A tryptophan on a helix of molybdenum cofactor biosynthesis protein B is the landmark of the site addressed here by a nanobody. All structures and binding effects below are computed, and however plausible, none has been measured.

Target: MTQHFPSSTTESPSEQHREESPDSVPVAVLTLSDTRGPDDDRSGAMIREFLTWRGHSVVAYEILPDDPDTMRDLLTRWIANPAISAIITNGGTGISSRDSTHDVVAGLLDKTLDGFGELFRMISWQEIGAAAMLSRAIAGSVGATAIFALPGSSNAVRLAMEKLIGPELSHVVYELKKHRSYTHTD

Starting nanobody, numbered sequentially along the chain: EVQLVESGGGLVQPGGSLRLSCAASGFTFSSYAMYWVRQAPGKGLEWVATIFAYLDITYYVDSVKGRFTISRDNAKKSLYLQMNSLRAEDTAVYYCARVDEEKVRAGLGLLDRLYRGQGTLVTVSS

A model of the two together, with the target as the first chain:
Amino acid sequence: MTQHFPSSTTESPSEQHREESPDSVPVAVLTLSDTRGPDDDRSGAMIREFLTWRGHSVVAYEILPDDPDTMRDLLTRWIANPAISAIITNGGTGISSRDSTHDVVAGLLDKTLDGFGELFRMISWQEIGAAAMLSRAIAGSVGATAIFALPGSSNAVRLAMEKLIGPELSHVVYELKKHRSYTHTD
Amino acid sequence: EVQLVESGGGLVQPGGSLRLSCAASGFTFSSYAMYWVRQAPGKGLEWVATIFAYLDITYYVDSVKGRFTISRDNAKKSLYLQMNSLRAEDTAVYYCARVDEEKVRAGLGLLDRLYRGQGTLVTVSS
């Protein structure tokens, strides 16, 4: 995607702002890993780099072990927080008995964006072929909060952020919010 | 403390080339995406190019694609912008920049959340 966010196609404040300022989405980022900390969480860093480059805010960032109860507790608190409009997780998405992110997220979602997982595996196929079957990326919404759960590899993060989440995040969040009242209690 | 020092600007004729450099200190350079932004006379800041910390990911504003190349040398803690086929509209003060993580939560205006150096002037004039 050759997105240019200080688009001068619209207009022209002395500061190179986009047409109608692309919505700055406040995002929380969660890395699931038993071994990584902030200094070596390359995938989490890349997610934050993509968000920042597109003009979004990273309002929370946490690293948790692959523990479903701890993960569910944090995600539930973030979903209830009106200052957070989207959540992006990475890691914990394999098919082994310890990979709980997909199951936790699927259990929380009101609605699944089935197309996200389908498109993610399609673009992954072009790079890694049949190994894409092991990628369990999922996205959806809980109330007005969007959630995207990604595999933990840097390349999977790059593909998802560059091709799917980056281009569509503002639109997804806008659609979720335009159908809600001024107060969000869900 | 974060410090970013740009150099390499100057006067050049249209069609010419310049290479800008930025020396970084006070942070773990290899862990951060780095930016070039510019400010033409009487105008606001414009994002020019970005290079991510990992996987050689680069992006450019449309007006410079194919002419400018951003690169980095993590061992030297240095960021570069090779500018070829320069045009009069490239005249600007060019700034090396990095995200100020404490300002990321502001929500608006990516350009307002950057640490920038003092800049280096590029003038393209015949």
């Amino acid at each position: 995607m050759t997105q240019h966010f200080p688009s001068s196609t619209t207009e022209s404040p002395s500061e190179q702002h986009r047409e109608e300022s692309p919505d700055s989405v406040p995002v929380a980022v969660l890395t699931l890993s038993d071994t990584r900390g902030p200094d070596d969480d390359r995938s989490g860093a890349m997610i934050r780099e993509f968000l920042t480059w597109r003009g979004h805010s990273v309002v929370a960032y946490e690293i948790l072990p692959d523990d479903p109860d701890t993960m569910r507790d944090l995600l539930t608190r973030w979903i209830a927080n009106p200052a957070i409009s989207a959540i992006i997780t990475n890691g914990g998405t394999g098919i082994s008995s310890r990979d709980s992110t997909h199951d936790v997220v699927a259990g929380l979602l009101d609605k699944t964006l089935d197309g996200f997982g389908e498109l993610f595996r399609m673009i992954s196929w072009q790079e890694i072929g049949a190994a894409a079957m092991l990628s369990r990326a999922i996205a959806g919404s809980v109330g007005a909060t969007a959630i995207f759960a990604l595999p933990g590899s840097s390349n999977a993060v790059r593909l998802a952020m560059e091709k799917l989440i980056g281009p569509e995040l503002s639109h997804v969040v806008y659609e979720l919010k335009k159908h809600r009242s001024y107060t969000h209690t869900d | 403390e974060v410090q970013l020092v740009e150099s390499g600007g100057g006067l050049v004729q249209p069609g010419g080339s310049l290479r800008l450099s930025c020396a970084a200190s006070g942070f773990t350079f290899s862990s951060y995406a780095m930016y070039w932004v510019r400010q033409a006379p009487g105008k606001g800041l414009e994002w020019v190019a970005t290079i991510f910390a990992y996987l050689d990911i680069t992006y450019y504003v449309d007006s410079v694609k194919g002419r400018f190349t951003i690169s980095r040398d993590n061992a030297k803690k240095s960021l570069y912008l090779q500018m070829n086929s320069l045009r009069a509209e490239d005249t600007a003060v060019y700034y090396c920049a990095r995200v100020d993580e404490e300002k990321v939560r502001a929500g608006l205006g990516l350009l307002d959340r950057l640490y920038r150096g003092q800049g280096t002037l590029v003038t393209v004039s015949s």

At the start, binder W47, T50, F52 and Y59 surround target W53. The binder backbone at A33 and A53 hydrogen-bonds to target E49, while CDR3 reaches toward the neighboring target loop.

## Design 1

Y to H at position 32, L to V at 55 and R to N at 113 together score far below the starting design, which remains the incumbent. The shorter V55 keeps target M46 but loses S154 and R158, and N113 gives up hydrogen bonds to the target backbone at G55 and H56. Either loss could contribute.

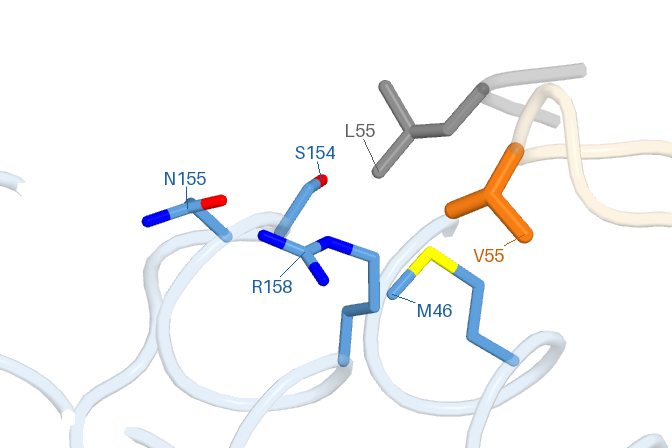
L to V at 55 near target M46, S154 and R158, with the old side chain gray, the new one orange and the target blue. In every panel, a dashed line is a polar contact in that particular model; the text follows the consensus of the predictions, so the two can differ.

## Design 2

T to V at position 50 is predicted to be beneficial and is carried forward. Both side chains touch target W53. Valine replaces a hydroxyl with a methyl, which probably suits the indole ring better at nearly the same size.

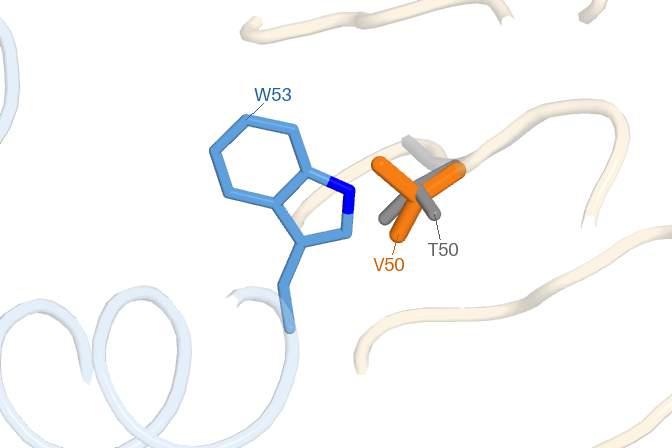
T to V at 50 beside target W53.

## Design 3

With V to M at positions 50 and 104 and R to Y at 113, predicted affinity is much lower. The methionines retain target W53 and V58 respectively, but the binder shifts and its F52 leaves W53. Crowding by a longer side chain is one possible cause.

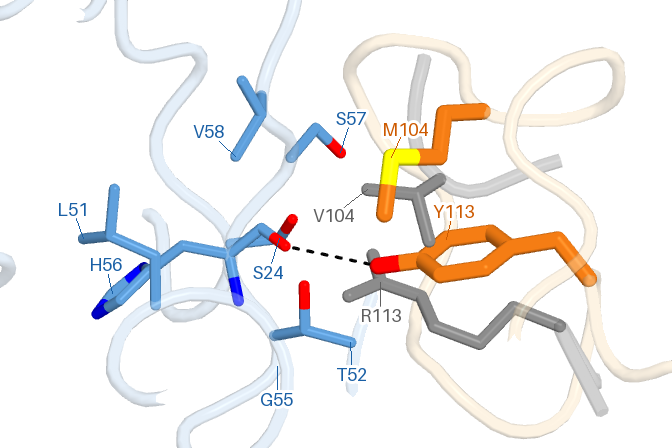
R to Y at 113 and V to M at 104 near target T52, H56 and V58.

## Design 4

Y to H at position 32, L to Y at 108 and L to V at 110 are predicted to stabilize the complex, and all enter the incumbent. Binder residue 110 moves from target W53 to G55, H32 only grazes target E49, and Y108 has no lasting partner. These contacts do not explain the gain.

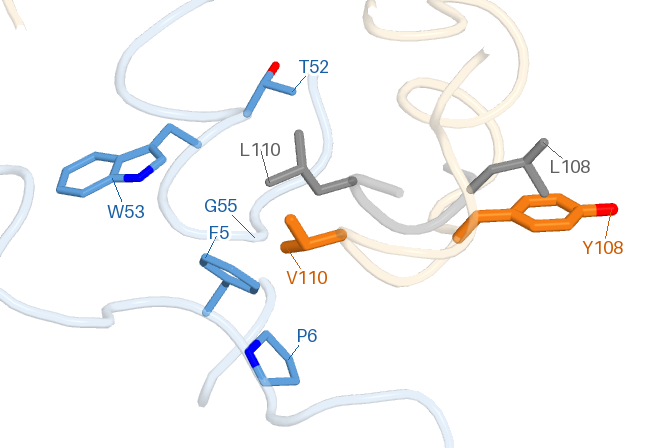
L to V at 110 and L to Y at 108, with target F5, W53 and G55.

## Design 5

F to K at position 52, R to T at 105 and V to I at 110 score far below the incumbent. No reliable binding arrangement emerges. Binder F52 normally lies against target E49, F50 and W53, so putting a charge in this largely aromatic patch is a likely, though unisolated, cause.

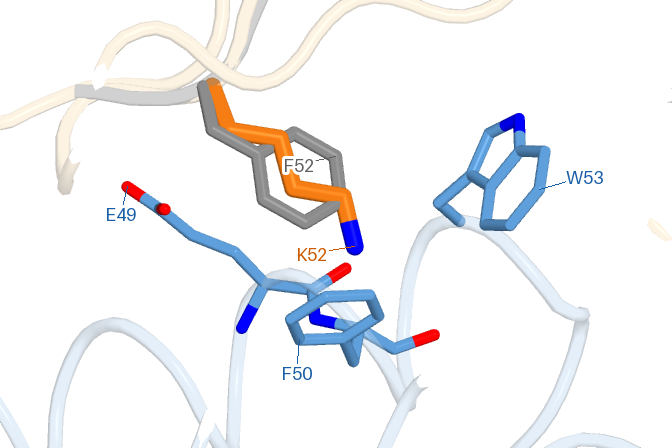
F to K at 52, overlaid on the earlier pose, with target E49, F50 and W53.

## Design 6

I to L at position 57, V to N at 104 and V to L at 110 are predicted to be neutral, so the incumbent stays. L57 preserves contact with target F50 and R158. N104 hydrogen-bonds to target T52 and L110 reaches T52 and W53, perhaps offsetting lost contacts along target S57 to V59.

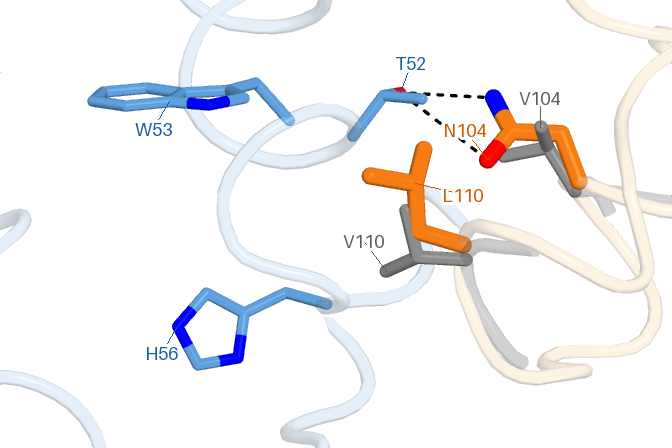
V to N at 104 and V to L at 110 near target T52 and W53, with the old binder overlaid on the new pose.

## Design 7

Predicted affinity is lower with T to R at position 58, V to Y at 110 and R to T at 113. R58 finds no steady partner, and Y110 merely brushes the target. T113 loses the hydrogen bonds to the backbone of target T52 and H56, apparently without compensation.

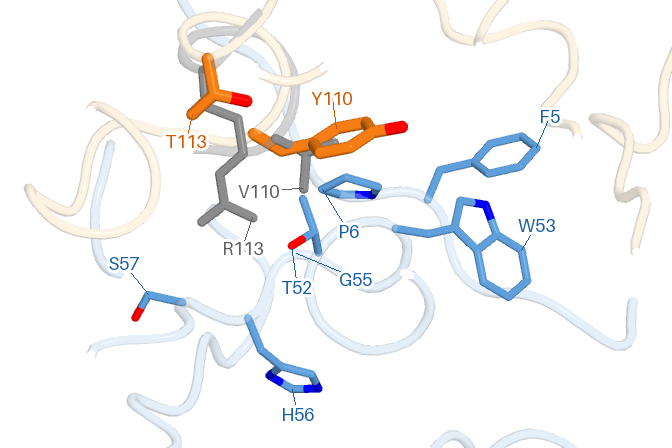
V to Y at 110 and R to T at 113 near target T52, W53, G55 and H56.

## Design 8

H to Y at position 32, V to N at 104 and V to L at 110 score level with the incumbent and are not kept. N104 again hydrogen-bonds to target T52, while binder R105 leaves target V59. The exchange appears roughly even.

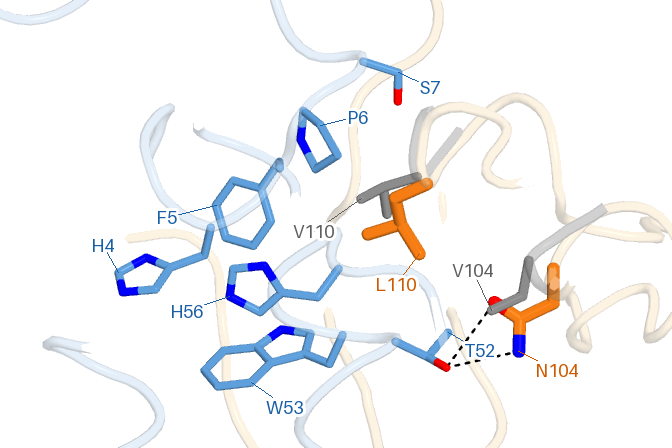
V to N at 104 and V to L at 110 near target T52, W53 and H56.

## Design 9

Alone, H to Y at position 32 is predicted to be neutral, and H32 stays. Either ring only skims target E49. This suggests that the gain in design 4 comes from position 108, 110 or both.

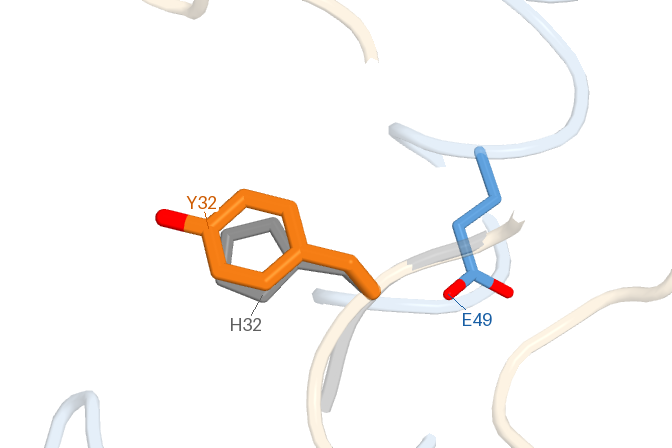
H to Y at 32 beside target E49.

## Design 10

A to R at position 106 leaves predicted affinity about the same and is not adopted. Neither side chain engages the target consistently, which may be why the added charge is tolerated.

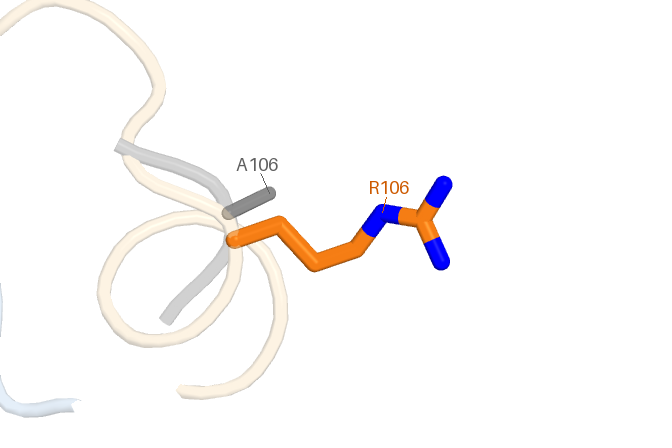
A to R at 106, with no target residue near enough to draw.

## Design 11

V to T at position 50, V to L at 110 and R to L at 113 are predicted to destabilize the complex greatly. The binder takes a different pose, with T50 scarcely reaching target W53, L110 against target P13 and the hydrogen bonds of R113 gone. Reversing design 2 probably accounts for some of the loss.

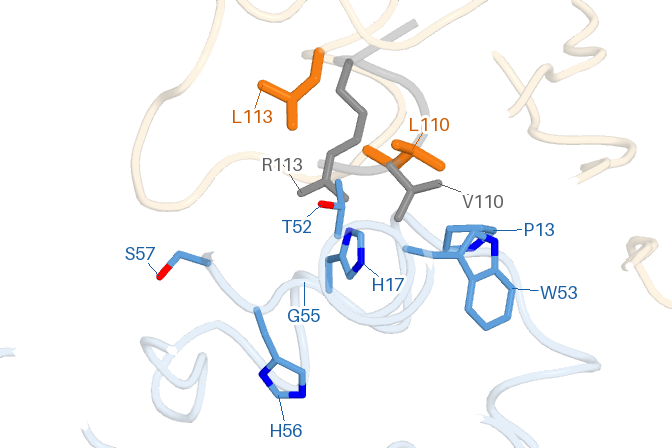
V to L at 110 and R to L at 113, with target P13, T52 and H56.

## Design 12

Y to F at position 54, Y to L at 59 and G to L at 107 score far below the incumbent. L59 still touches target F50 and W53 but lacks the hydroxyl that bonds to E162. Binder F52 also slips off W53. Weakening this aromatic cluster is a plausible cause, although no substitution is isolated.

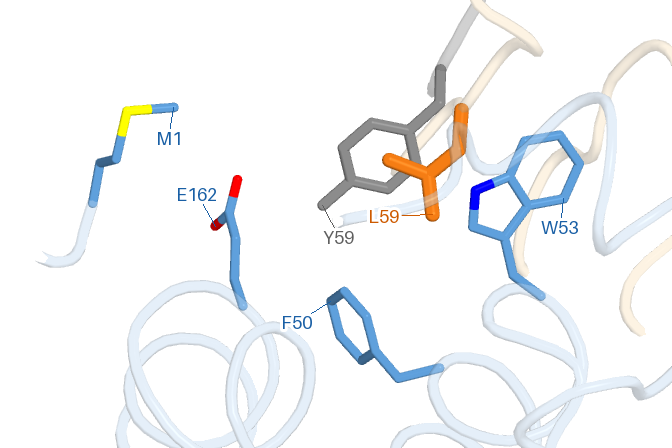
Y to L at 59 among target F50, W53 and E162.

## Design 13

R to N at position 113 is predicted to be deleterious. The bonds to the backbone of target T52 and H56 disappear, and binder V104 and R105 release target V58 and V59. In this version of CDR3, the long arginine seems to hold its neighbors against the target loop.

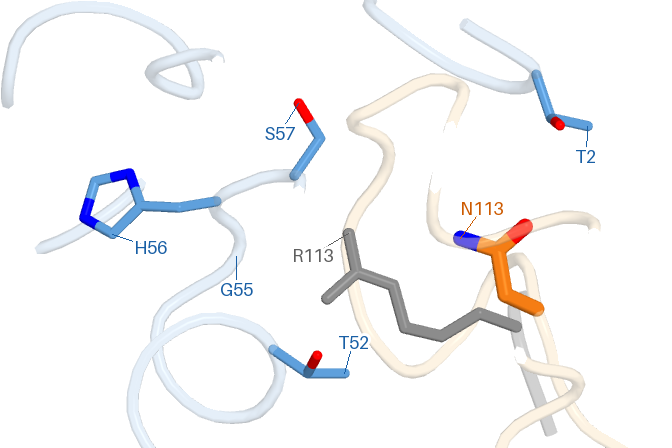
R to N at 113 near target T52, G55 and H56.

## Design 14

Predicted affinity is far lower after L to G at position 55. Contacts from this position to target M46, S154 and R158 vanish, and a new salt bridge between binder D56 and target R42 does not make up for them. Glycine probably leaves nonpolar surface uncovered and may loosen CDR2.

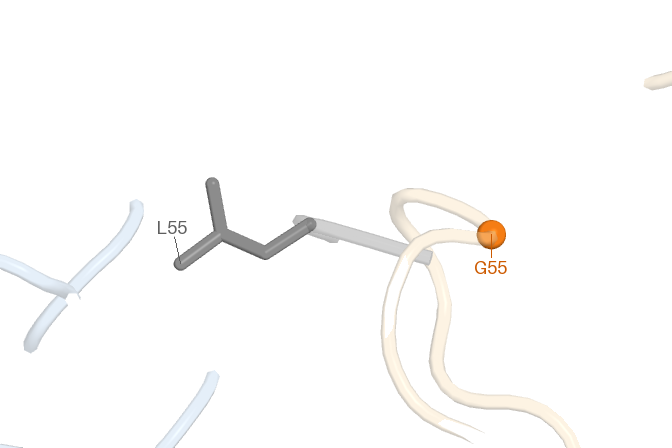
L to G at 55, with the old binder overlaid on the new pose and no target residue near enough to draw.

## Design 15

V to L at position 104, V to Y at 110 and R to Y at 113 score about even with the incumbent, which stays. The arginine's hydrogen bonds are lost, but Y110 rests against target T52 and W53, possibly compensating.

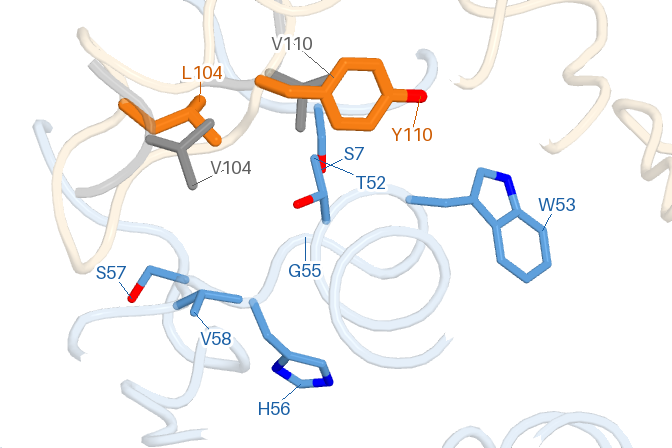
V to Y at 110 and V to L at 104 near target T52, W53 and V58.

## Design 16

R to M at position 105 is predicted to be neutral and is not retained. Methionine trades a hydrogen bond and packing at target V59 for contact with A60, so a charge here seems dispensable.

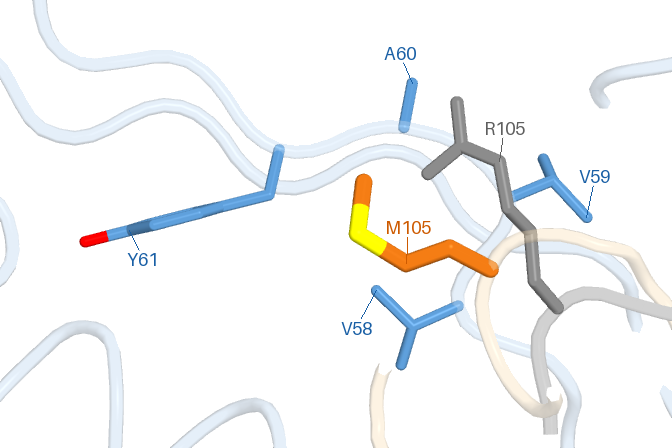
R to M at 105 beside target V59 and A60.

## Design 17

I to P at position 57, V to E at 104 and V to L at 110 score below the incumbent. E104 hydrogen-bonds to target T52, but P57 loses target F50, and binder A33 loses its backbone bond to target E49. Proline may distort CDR2 enough to outweigh the new contacts.

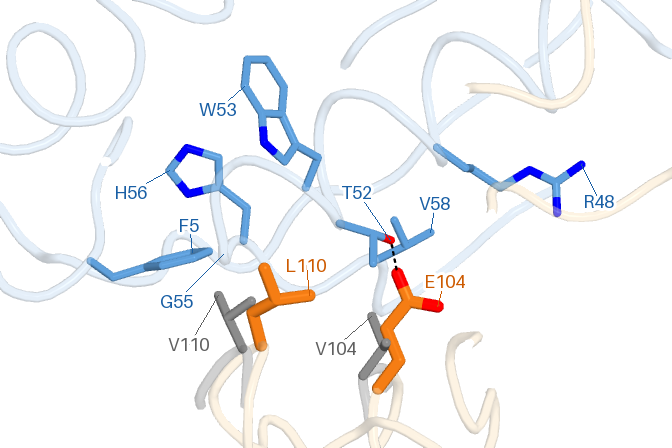
V to E at 104 and V to L at 110 near target T52 and W53.

## Design 18

With V to N at position 104, V to L at 110 and R to S at 113, predicted affinity is higher, and this design becomes the incumbent. N104 now hydrogen-bonds to the backbone of target H56 and V58, the binder backbone at 104 and 105 bonds to target S57, and L110 meets target W53. S113 has no steady partner.

Designs 6 and 8 carry N104 and L110 alongside R113 without a gain. The small serine may therefore give asparagine access to the target backbone that arginine otherwise occupies.

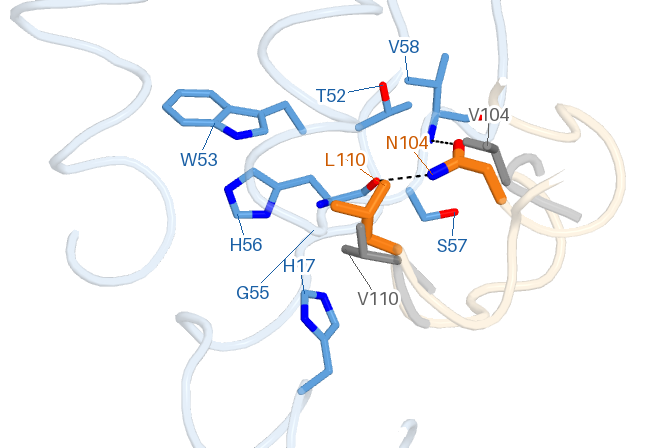
V to N at 104 and V to L at 110 near target W53, H56, S57 and V58.

## What the predictions favor

Design 18 is the best overall and scores far above the start, differing from it by H32, V50, N104, Y108 and S113.

Final sequence: EVQLVESGGGLVQPGGSLRLSCAASGFTFSSHAMYWVRQAPGKGLEWVAVIFAYLDITYYVDSVKGRFTISRDNAKKSLYLQMNSLRAEDTAVYYCARVDEEKNRAGYGLLDSLYRGQGTLVTVSS

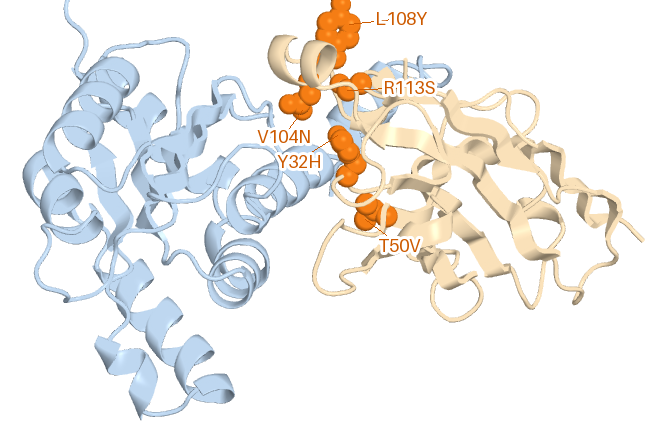
The final complex, with the target pale blue, the binder pale orange and side chains that differ from the start as orange spheres.

The predictions favor a largely nonpolar enclosure for target W53, formed by binder Y35, W47, V50, F52, Y59 and L110. Compact valine suits position 50, and the evidence from combined substitutions supports an aromatic ring at 52 and a tyrosine at 59 that reaches target E162. Aliphatic side chains at binder 55 and 57 cover the patch around target M46, F50 and R158, while the backbone at 33 and 53 holds target E49.

The target loop favors a hydrogen-bonding partner for its backbone: binder R113 or, better, N104 accompanied by L110 and S113. Binder positions 32, 105 and 106 tolerate the alternatives tried. The predictions disfavor removing the side chain at 55 or dropping R113 without compensating contacts and, less certainly, a long residue at 50, a charge at 52 or proline at 57.